Target, a DUF6916 domain-containing protein from Paenibacillus: MTEVQAYKNAVNGKFQVLGVEPLLELELVNVEDRGVSGGYESFTLVFRGPQTPFIPQQTIVLRHADLEDEAMLVVPIGQDASGYKYEAVFNRLAQL

Starting antibody Fv, numbered sequentially along each chain: VH: QVHLQQSGAELMKPGASVKISCKATGYSITNAPMEWVKQRPGHGLEWLGEINAYLDITHYNEKFKGKATFTTDTSSNTAYMQLSSLTSEDSAVYYCSRHTFIGPLPYWGQGTSVTVSS VL: DIVMTQATPSIPVTPGESVSISCRSNKSLLDDDDDTNLYWFLQRPGQSPRLLIFRVSNRLSGVPDRFSGSGSGTAFTLRISRVEAADVGIYFCLQRDGVHLTFGAGTKLELK

Predicted structure:
Amino acid sequence: MTEVQAYKNAVNGKFQVLGVEPLLELELVNVEDRGVSGGYESFTLVFRGPQTPFIPQQTIVLRHADLEDEAMLVVPIGQDASGYKYEAVFNRLAQL
Amino acid sequence: QVHLQQSGAELMKPGASVKISCKATGYSITNAPMEWVKQRPGHGLEWLGEINAYLDITHYNEKFKGKATFTTDTSSNTAYMQLSSLTSEDSAVYYCSRHTFIGPLPYWGQGTSVTVSS
Amino acid sequence: DIVMTQATPSIPVTPGESVSISCRSNKSLLDDDDDTNLYWFLQRPGQSPRLLIFRVSNRLSGVPDRFSGSGSGTAFTLRISRVEAADVGIYFCLQRDGVHLTFGAGTKLELK
Repeated sequence: MTEVQAYKNAVNGKFQVLGVEPLLELELVNVEDRGVSGGYESFTLVFRGPQTPFIPQQTIVLRHADLEDEAMLVVPIGQDASGYKYEAVFNRLAQL
Repeated sequence: QVHLQQSGAELMKPGASVKISCKATGYSITNAPMEWVKQRPGHGLEWLGEINAYLDITHYNEKFKGKATFTTDTSSNTAYMQLSSLTSEDSAVYYCSRHTFIGPLPYWGQGTSVTVSS
Repeated sequence: DIVMTQATPSIPVTPGESVSISCRSNKSLLDDDDDTNLYWFLQRPGQSPRLLIFRVSNRLSGVPDRFSGSGSGTAFTLRISRVEAADVGIYFCLQRDGVHLTFGAGTKLELK
């Protein structure tokens, strides 16, 4: 289980979308860390992807060179001149 | 199977408006942007713009801003393009085309011929 | 604005010959991430265009390996080895810059 600090350290890093040809990468542009509440850790990763393709809401597996592979539900949230923005929301049991 | 079925040919008078439909089957139009393309003999292919029905974002080629208007109806899984104030320059075949992971325009509708008579 | 030029409007061919179709841009198509959004389409008579090659050199599934794309920067080539009668039609290049798409004027491949 990747710690939220590892994602914070990976901001501006490229994440490969596994199982997709040709190579598709997303850039992690922000981590919104909401901490722990009610025993649950909550944070949001914001990614930027290219203008092509548009990724509809779905679970994808993302790979970063310094992190373990992680399956994430990504949701498109916007588009600008550089491409699309996506978010992945984590709400998981905090470590005891 | 992805399929884009366009409405039939239109014979129009100058100054009128026309609305072309593009019904998608095999995927939801909220899952991929739709491109619109114009083809006139001797003028090649021109991109009119795109619409993303999920984000409700539309981009127009500046040359066709005010001429073309894109809409969608998600309940019928159909994209529309309206052309206004028709002139002979609007006589063309118009295509809808869907994005995929490999790039723009791998799936095309069959085309809709618009003829503007004098 | 990016302008895509296909300088040769028509190329007569005999089946079995190889042919090259050129496409040039007025500006480099190499983006900040070293990607080039350059595509090749074939439109057979009476049909919609269909994608052959994406991102310069990648064949779409089902496209024969006798089709190949190459080039970089401002100059791109589609090569067809051992042309068949079914290869006749109009070949277009397309580029994407941001959201915008720009087509070349097309090169018609005709039987002699």

The site combined a loop bearing target Pro53, Phe54 and Pro56 with a strand running from Pro76 to Gln79. VH Pro33, Asn52, Tyr54 and Leu55 gathered around target Phe54, while VH Phe101 lay against Val20, Leu24 and Pro53. Hydrogen bonds joined VH His59 to target Gln79 and VL Arg96 to Thr52, and VL Asp33 formed a salt bridge with Lys14. Binding was never measured; all structures and effects described here came from a structure prediction model.

With VH p.Asn52Arg and VL p.Gly98Ser, predicted affinity fell sharply. The mutant could not be placed reliably on the target. VH Asn52 had rested against target Phe54, where a long cation may not have fitted, whereas VL Gly98 had only grazed the surface.

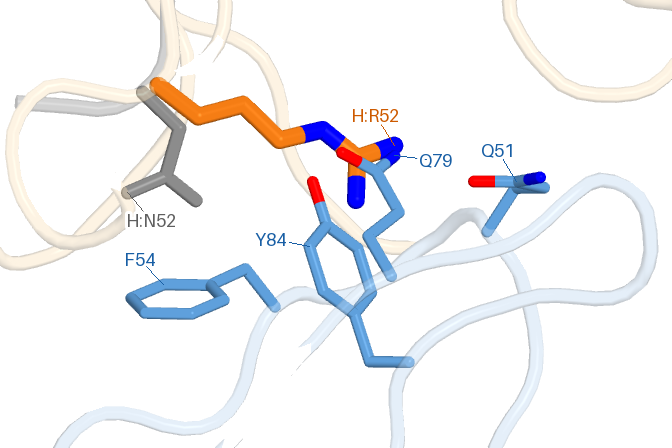
VH p.Asn52Arg laid onto the reference pose near target Phe54 and Tyr84, with the old side chain gray, the new one orange and target residues blue. These views use one predicted model apiece and draw its polar contacts as dashes; a bond that most other predictions lack is treated as absent in the text.

Together, VH p.Ile102Asn, VL p.Asp33Thr and VL p.Val99Ser kept modelled binding steady. VH 102 and VL 99 remained marginal contacts. The salt bridge to target Lys14 and the VH His59 bond to Gln79 both disappeared, suggesting that neither was essential.

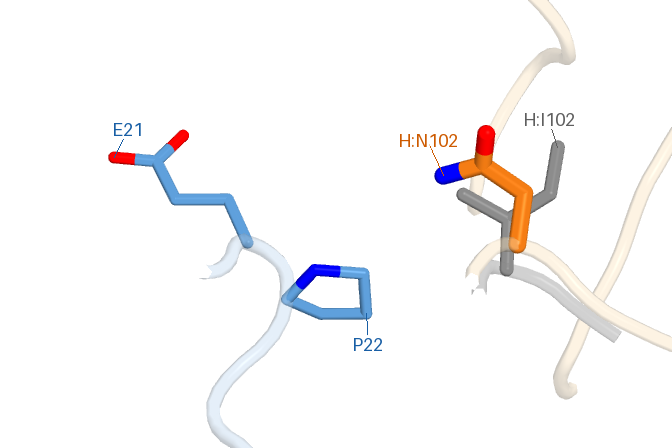
VH p.Ile102Asn beside target Glu21 and Pro22.

The computed effect of VH p.Leu55Asn with VL p.Phe54Tyr was strongly negative, and no dependable complex emerged. In CDR-H2, Leu55 had nestled among target Phe54, Pro76, Ile77, Gly78 and Tyr84, a largely nonpolar patch probably ill suited to an amide. VL Phe54 had merely brushed Pro22.

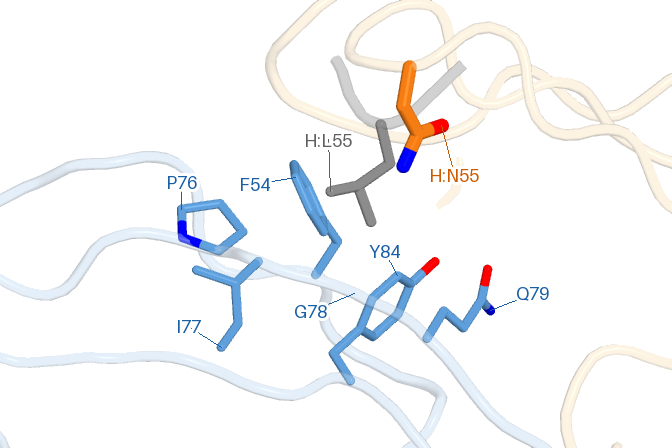
VH p.Leu55Asn laid onto the reference pose among target Phe54, Pro76 and Tyr84.

For the mutant carrying VH p.Leu55Val and VL p.Val99Tyr, predicted association was heavily disfavored relative to the reference. Its placement was again uncertain. Valine preserved hydrophobicity but shortened the reach into the patch, while tyrosine added bulk near target Gln51 and Gln79; either could have been responsible.

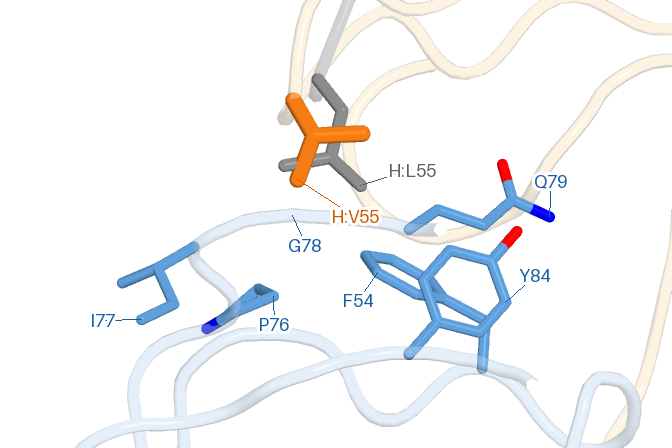
VH p.Leu55Val with target Phe54, Pro76 and Tyr84.

Following VH p.His99Gln and p.Pro106Ala, expected affinity increased, and this mutant became the reference. In CDR-H3, His99 had only skimmed the target, but Gln99 settled against Thr52 and Pro53 and hydrogen-bonded to the Phe54 backbone. A flexible amide plausibly reached that backbone better than a ring, although the noncontacting Ala106 may have helped shape the loop. VH Glu50 also gained a bond to target Gln79, and VL Arg96 a contact with Gln51.

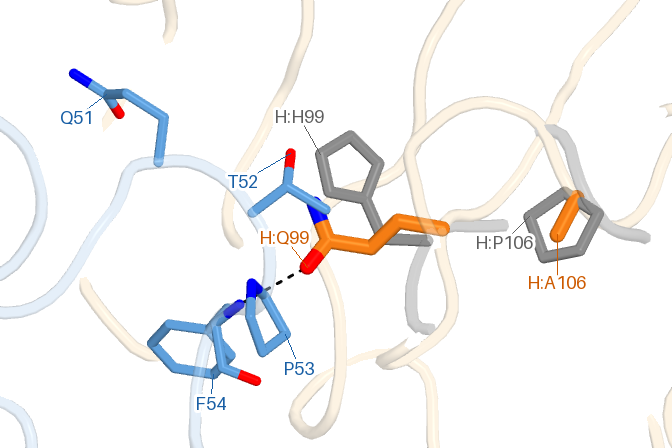
VH p.His99Gln and p.Pro106Ala, with target Gln51 to Phe54.

Here VH p.Ile57Thr and VL p.Gly98Ile lowered predicted binding. VH 57 stayed at the fringe of target Gln79, while VL Ile98 acquired contact with Ala81 and VL Arg55 bonded to the Leu23 backbone. VH His59 lost its bond to Gln79, but an earlier mutant had tolerated that, so the cause remained unclear.

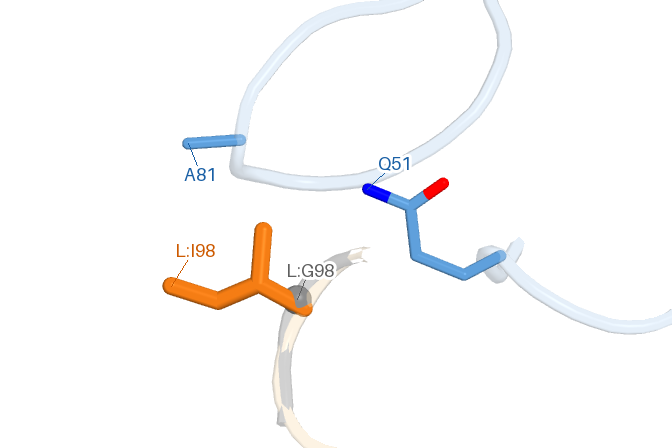
VL p.Gly98Ile near target Gln51 and Ala81.

The modelled effect of VH p.Tyr54Gln, VH p.Leu55Arg and VL p.Arg55Leu was severely negative, leaving no credible binding geometry. VH Tyr54 had covered target Phe54 and Pro76 and, in this reference, bonded to Gln57. Making both it and Leu55 polar probably undid the hydrophobic center; VL Arg55 had been peripheral.

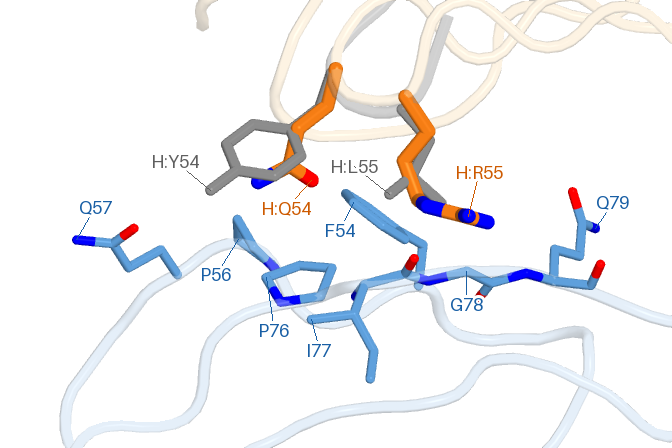
VH p.Leu55Arg and p.Tyr54Gln laid onto the reference pose near target Phe54, Gln57 and Pro76.

With VH p.Ile57Phe and VL p.Phe54Trp, computed association was less favorable than for the reference. VH Phe57 pressed more closely on target Gln79, VL Trp54 retained the framework contact with Pro22, and VH Ile102 joined it there. These added contacts did not explain the decline.

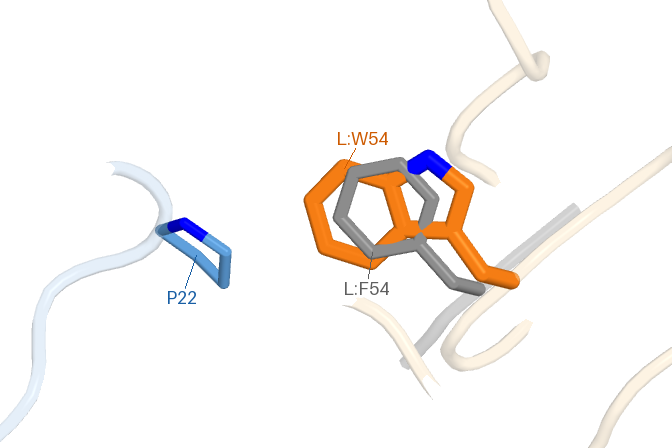
VL p.Phe54Trp beside target Pro22.

After VH p.Asn52Ser and p.His59Arg, predicted affinity decreased. Arg59 still bonded to target Gln79, now through its backbone, but Ser52 no longer reached Phe54. Serine was perhaps too small to complete the enclosure of that ring.

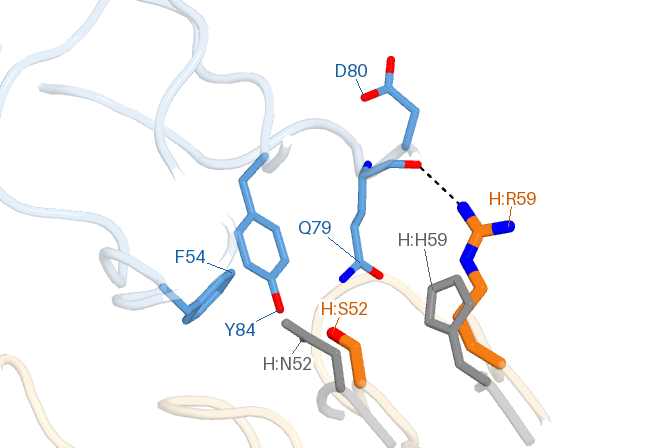
VH p.His59Arg and p.Asn52Ser near target Phe54, Gln79 and Tyr84.

Combining VH p.Asn52Arg with VL p.Asp33Leu greatly lowered modelled binding, and the mutant found no convincing orientation. Leucine could not form the salt bridge to target Lys14, but that bridge had previously seemed dispensable. Suspicion fell instead on the arginine beside target Phe54, shared with the first mutant.

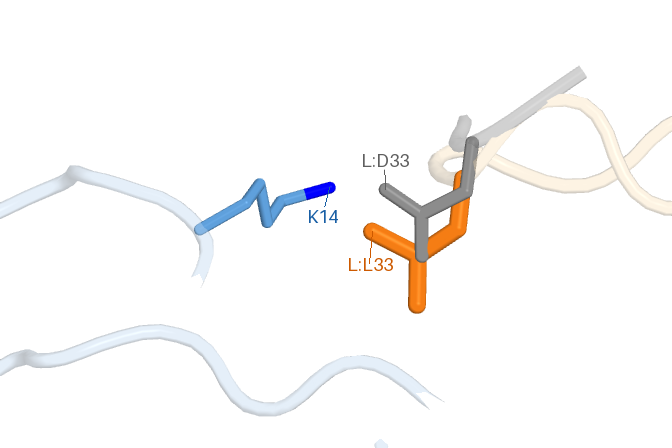
VL p.Asp33Leu laid onto the reference pose near target Lys14.

The predicted effect of VL p.Val99Ile and p.Leu101Phe was positive, and both passed into the reference. Ile99, like valine, only skirted target Gln51, Gln79 and Asp80, and position 101 stayed clear of the target. However, VL Arg96 gained a bond to the Gln51 backbone and VH Gln99 leaned against Phe54, suggesting that the larger CDR-L3 residues acted indirectly.

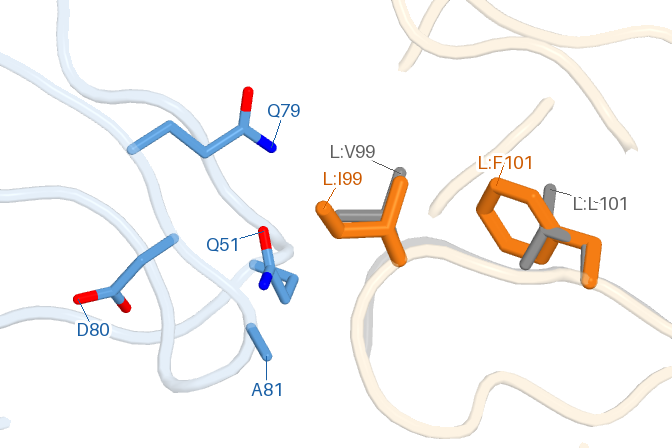
VL p.Val99Ile and p.Leu101Phe, with target Gln51, Gln79, Asp80 and Ala81.

For the mutant bearing VH p.Asn31Glu, VL p.Leu60Val and VL p.His100Leu, expected association was on par with the reference, which was retained. VH Glu31 lay against target Pro56 as asparagine had, and neither VL position engaged the target.

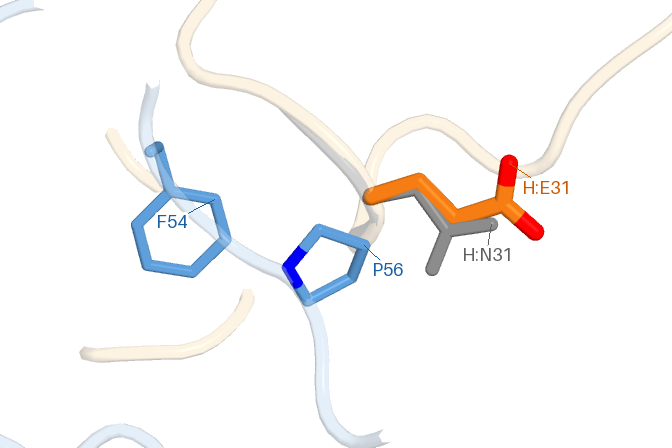
VH p.Asn31Glu beside target Phe54 and Pro56.

With VH p.Leu55Ile and VL p.Arg96Lys, computed affinity dropped steeply. VH Ile55 kept the strand contacts but lost target Phe54, perhaps because it branched closer to the backbone. VL Lys96 remained against Gln51 and Thr52 without the hydrogen bonds that arginine had made to them. New contact between VH Ile57 and Gln79 did not compensate.

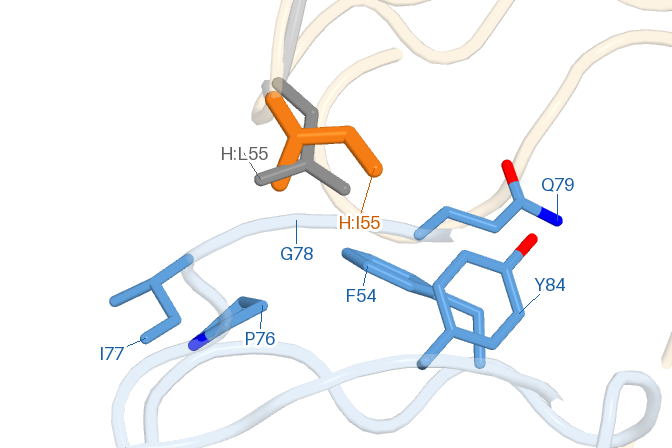
VH p.Leu55Ile among target Phe54, Pro76, Ile77, Gly78 and Tyr84.

Here VH p.Tyr54Lys, VL p.Phe54Asp and VL p.Ile99Leu lowered predicted binding drastically, and no trustworthy arrangement was obtained. Charges replaced the rings that had covered target Phe54, Pro76 and Pro22, plausibly a greater disturbance than the isomer exchange at the edge of the site.

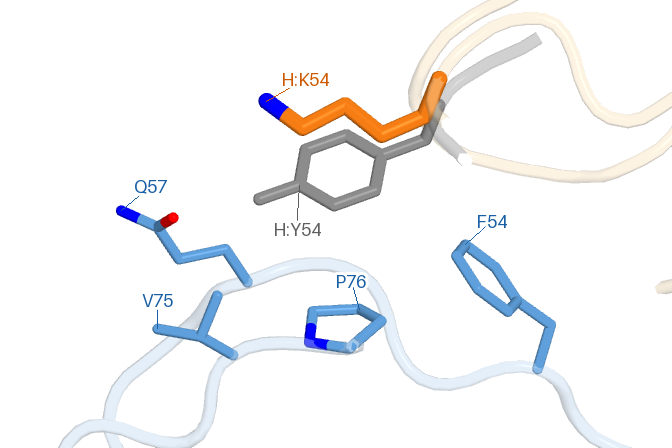
VH p.Tyr54Lys laid onto the reference pose near target Phe54, Gln57 and Pro76.

The modelled effect of VH p.Thr30Asp, VH p.Asn31Glu and VL p.Asp34Gly was positive, making this mutant the reference. VH 30 still only brushed target Phe54, VH 31 still met Pro56, and VL 34 had no lasting contact. The contacts thus left the gain unexplained, and Glu31 had earlier appeared in a neutral combination.

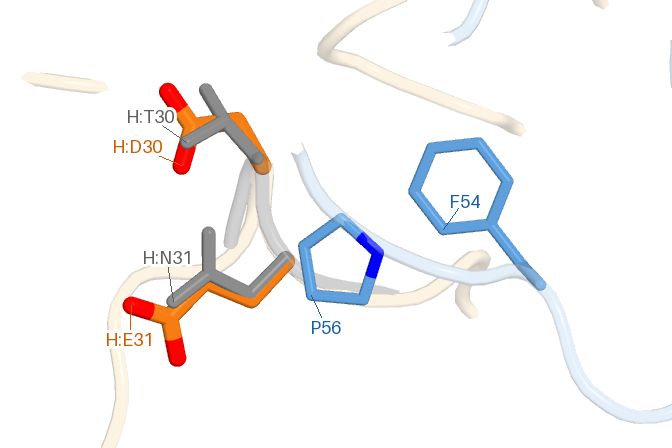
VH p.Asn31Glu and p.Thr30Asp beside target Phe54 and Pro56.

With VH p.Leu105Met and VL p.His100Leu, predicted association matched that of the reference, and neither substitution was kept. Neither position held the target before or afterward, consistent with the lack of effect.

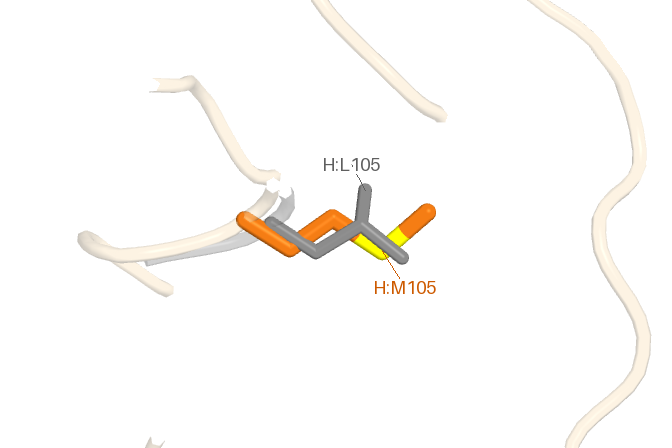
VH p.Leu105Met, with no target residue close enough to be drawn.

Following VH p.Leu55Val, VH p.His59Glu and VL p.Gly98Ala, expected affinity decreased greatly. VH Val55 retained target Pro76 and Gly78 but relinquished Phe54, Ile77 and Tyr84, as might be expected of a shorter side chain. VH Glu59 lost the Gln79 bond, and VH Phe101 left Pro56. These losses apparently outweighed new contacts from VH Asn52 to Tyr84, VH Ile57 to Gly78 and Gln79, and VL Ala98 to Ala81.

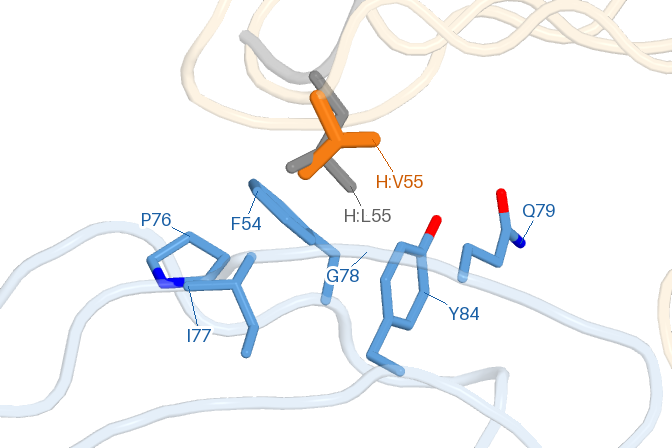
VH p.Leu55Val with target Phe54, Pro76, Ile77, Gly78 and Tyr84.

The best design therefore carried VH p.Thr30Asp, p.Asn31Glu, p.His99Gln and p.Pro106Ala with VL p.Asp34Gly, p.Val99Ile and p.Leu101Phe. Its interface was modelled with confidence, and its predicted binding far exceeded that of the starting antibody.

Final sequence: VH: QVHLQQSGAELMKPGASVKISCKATGYSIDEAPMEWVKQRPGHGLEWLGEINAYLDITHYNEKFKGKATFTTDTSSNTAYMQLSSLTSEDSAVYYCSRQTFIGPLAYWGQGTSVTVSS VL: DIVMTQATPSIPVTPGESVSISCRSNKSLLDDDGDTNLYWFLQRPGQSPRLLIFRVSNRLSGVPDRFSGSGSGTAFTLRISRVEAADVGIYFCLQRDGIHFTFGAGTKLELK

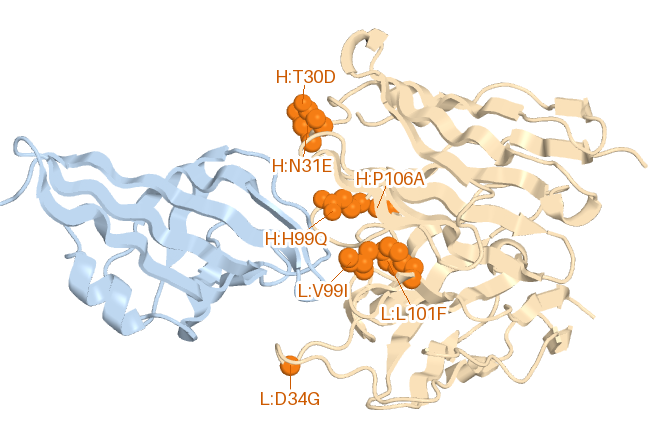
The final complex, with the target pale blue, the binder pale orange and side chains differing from the start as orange spheres.

Overall, the predictions favored a close-fitting enclosure of target Phe54 and the neighboring Pro76 patch: leucine at VH 55, an aromatic ring at VH 54 and a medium-sized amide at VH 52, alongside VH Pro33. They also favored hydrogen bonds to the target loop, from glutamine at VH 99 to the Phe54 backbone and from arginine at VL 96 to Gln51 and Thr52. VH Glu50 and His59 supplied polar partners for Gln79, while VH Phe101 and VL Phe54 covered nonpolar surface around Pro53 and Pro22, respectively. The Lys14 salt bridge appeared optional.

Every replacement tried at VH 52, 54 or 55 belonged to a mutant predicted to bind less well, though none was tested alone. The models thus argued against polar, charged or beta-branched substitutes for VH Leu55, against losing the VH Tyr54 ring, and against simply adding bulk at VH 57 or VL 98, where more contact brought no predicted benefit.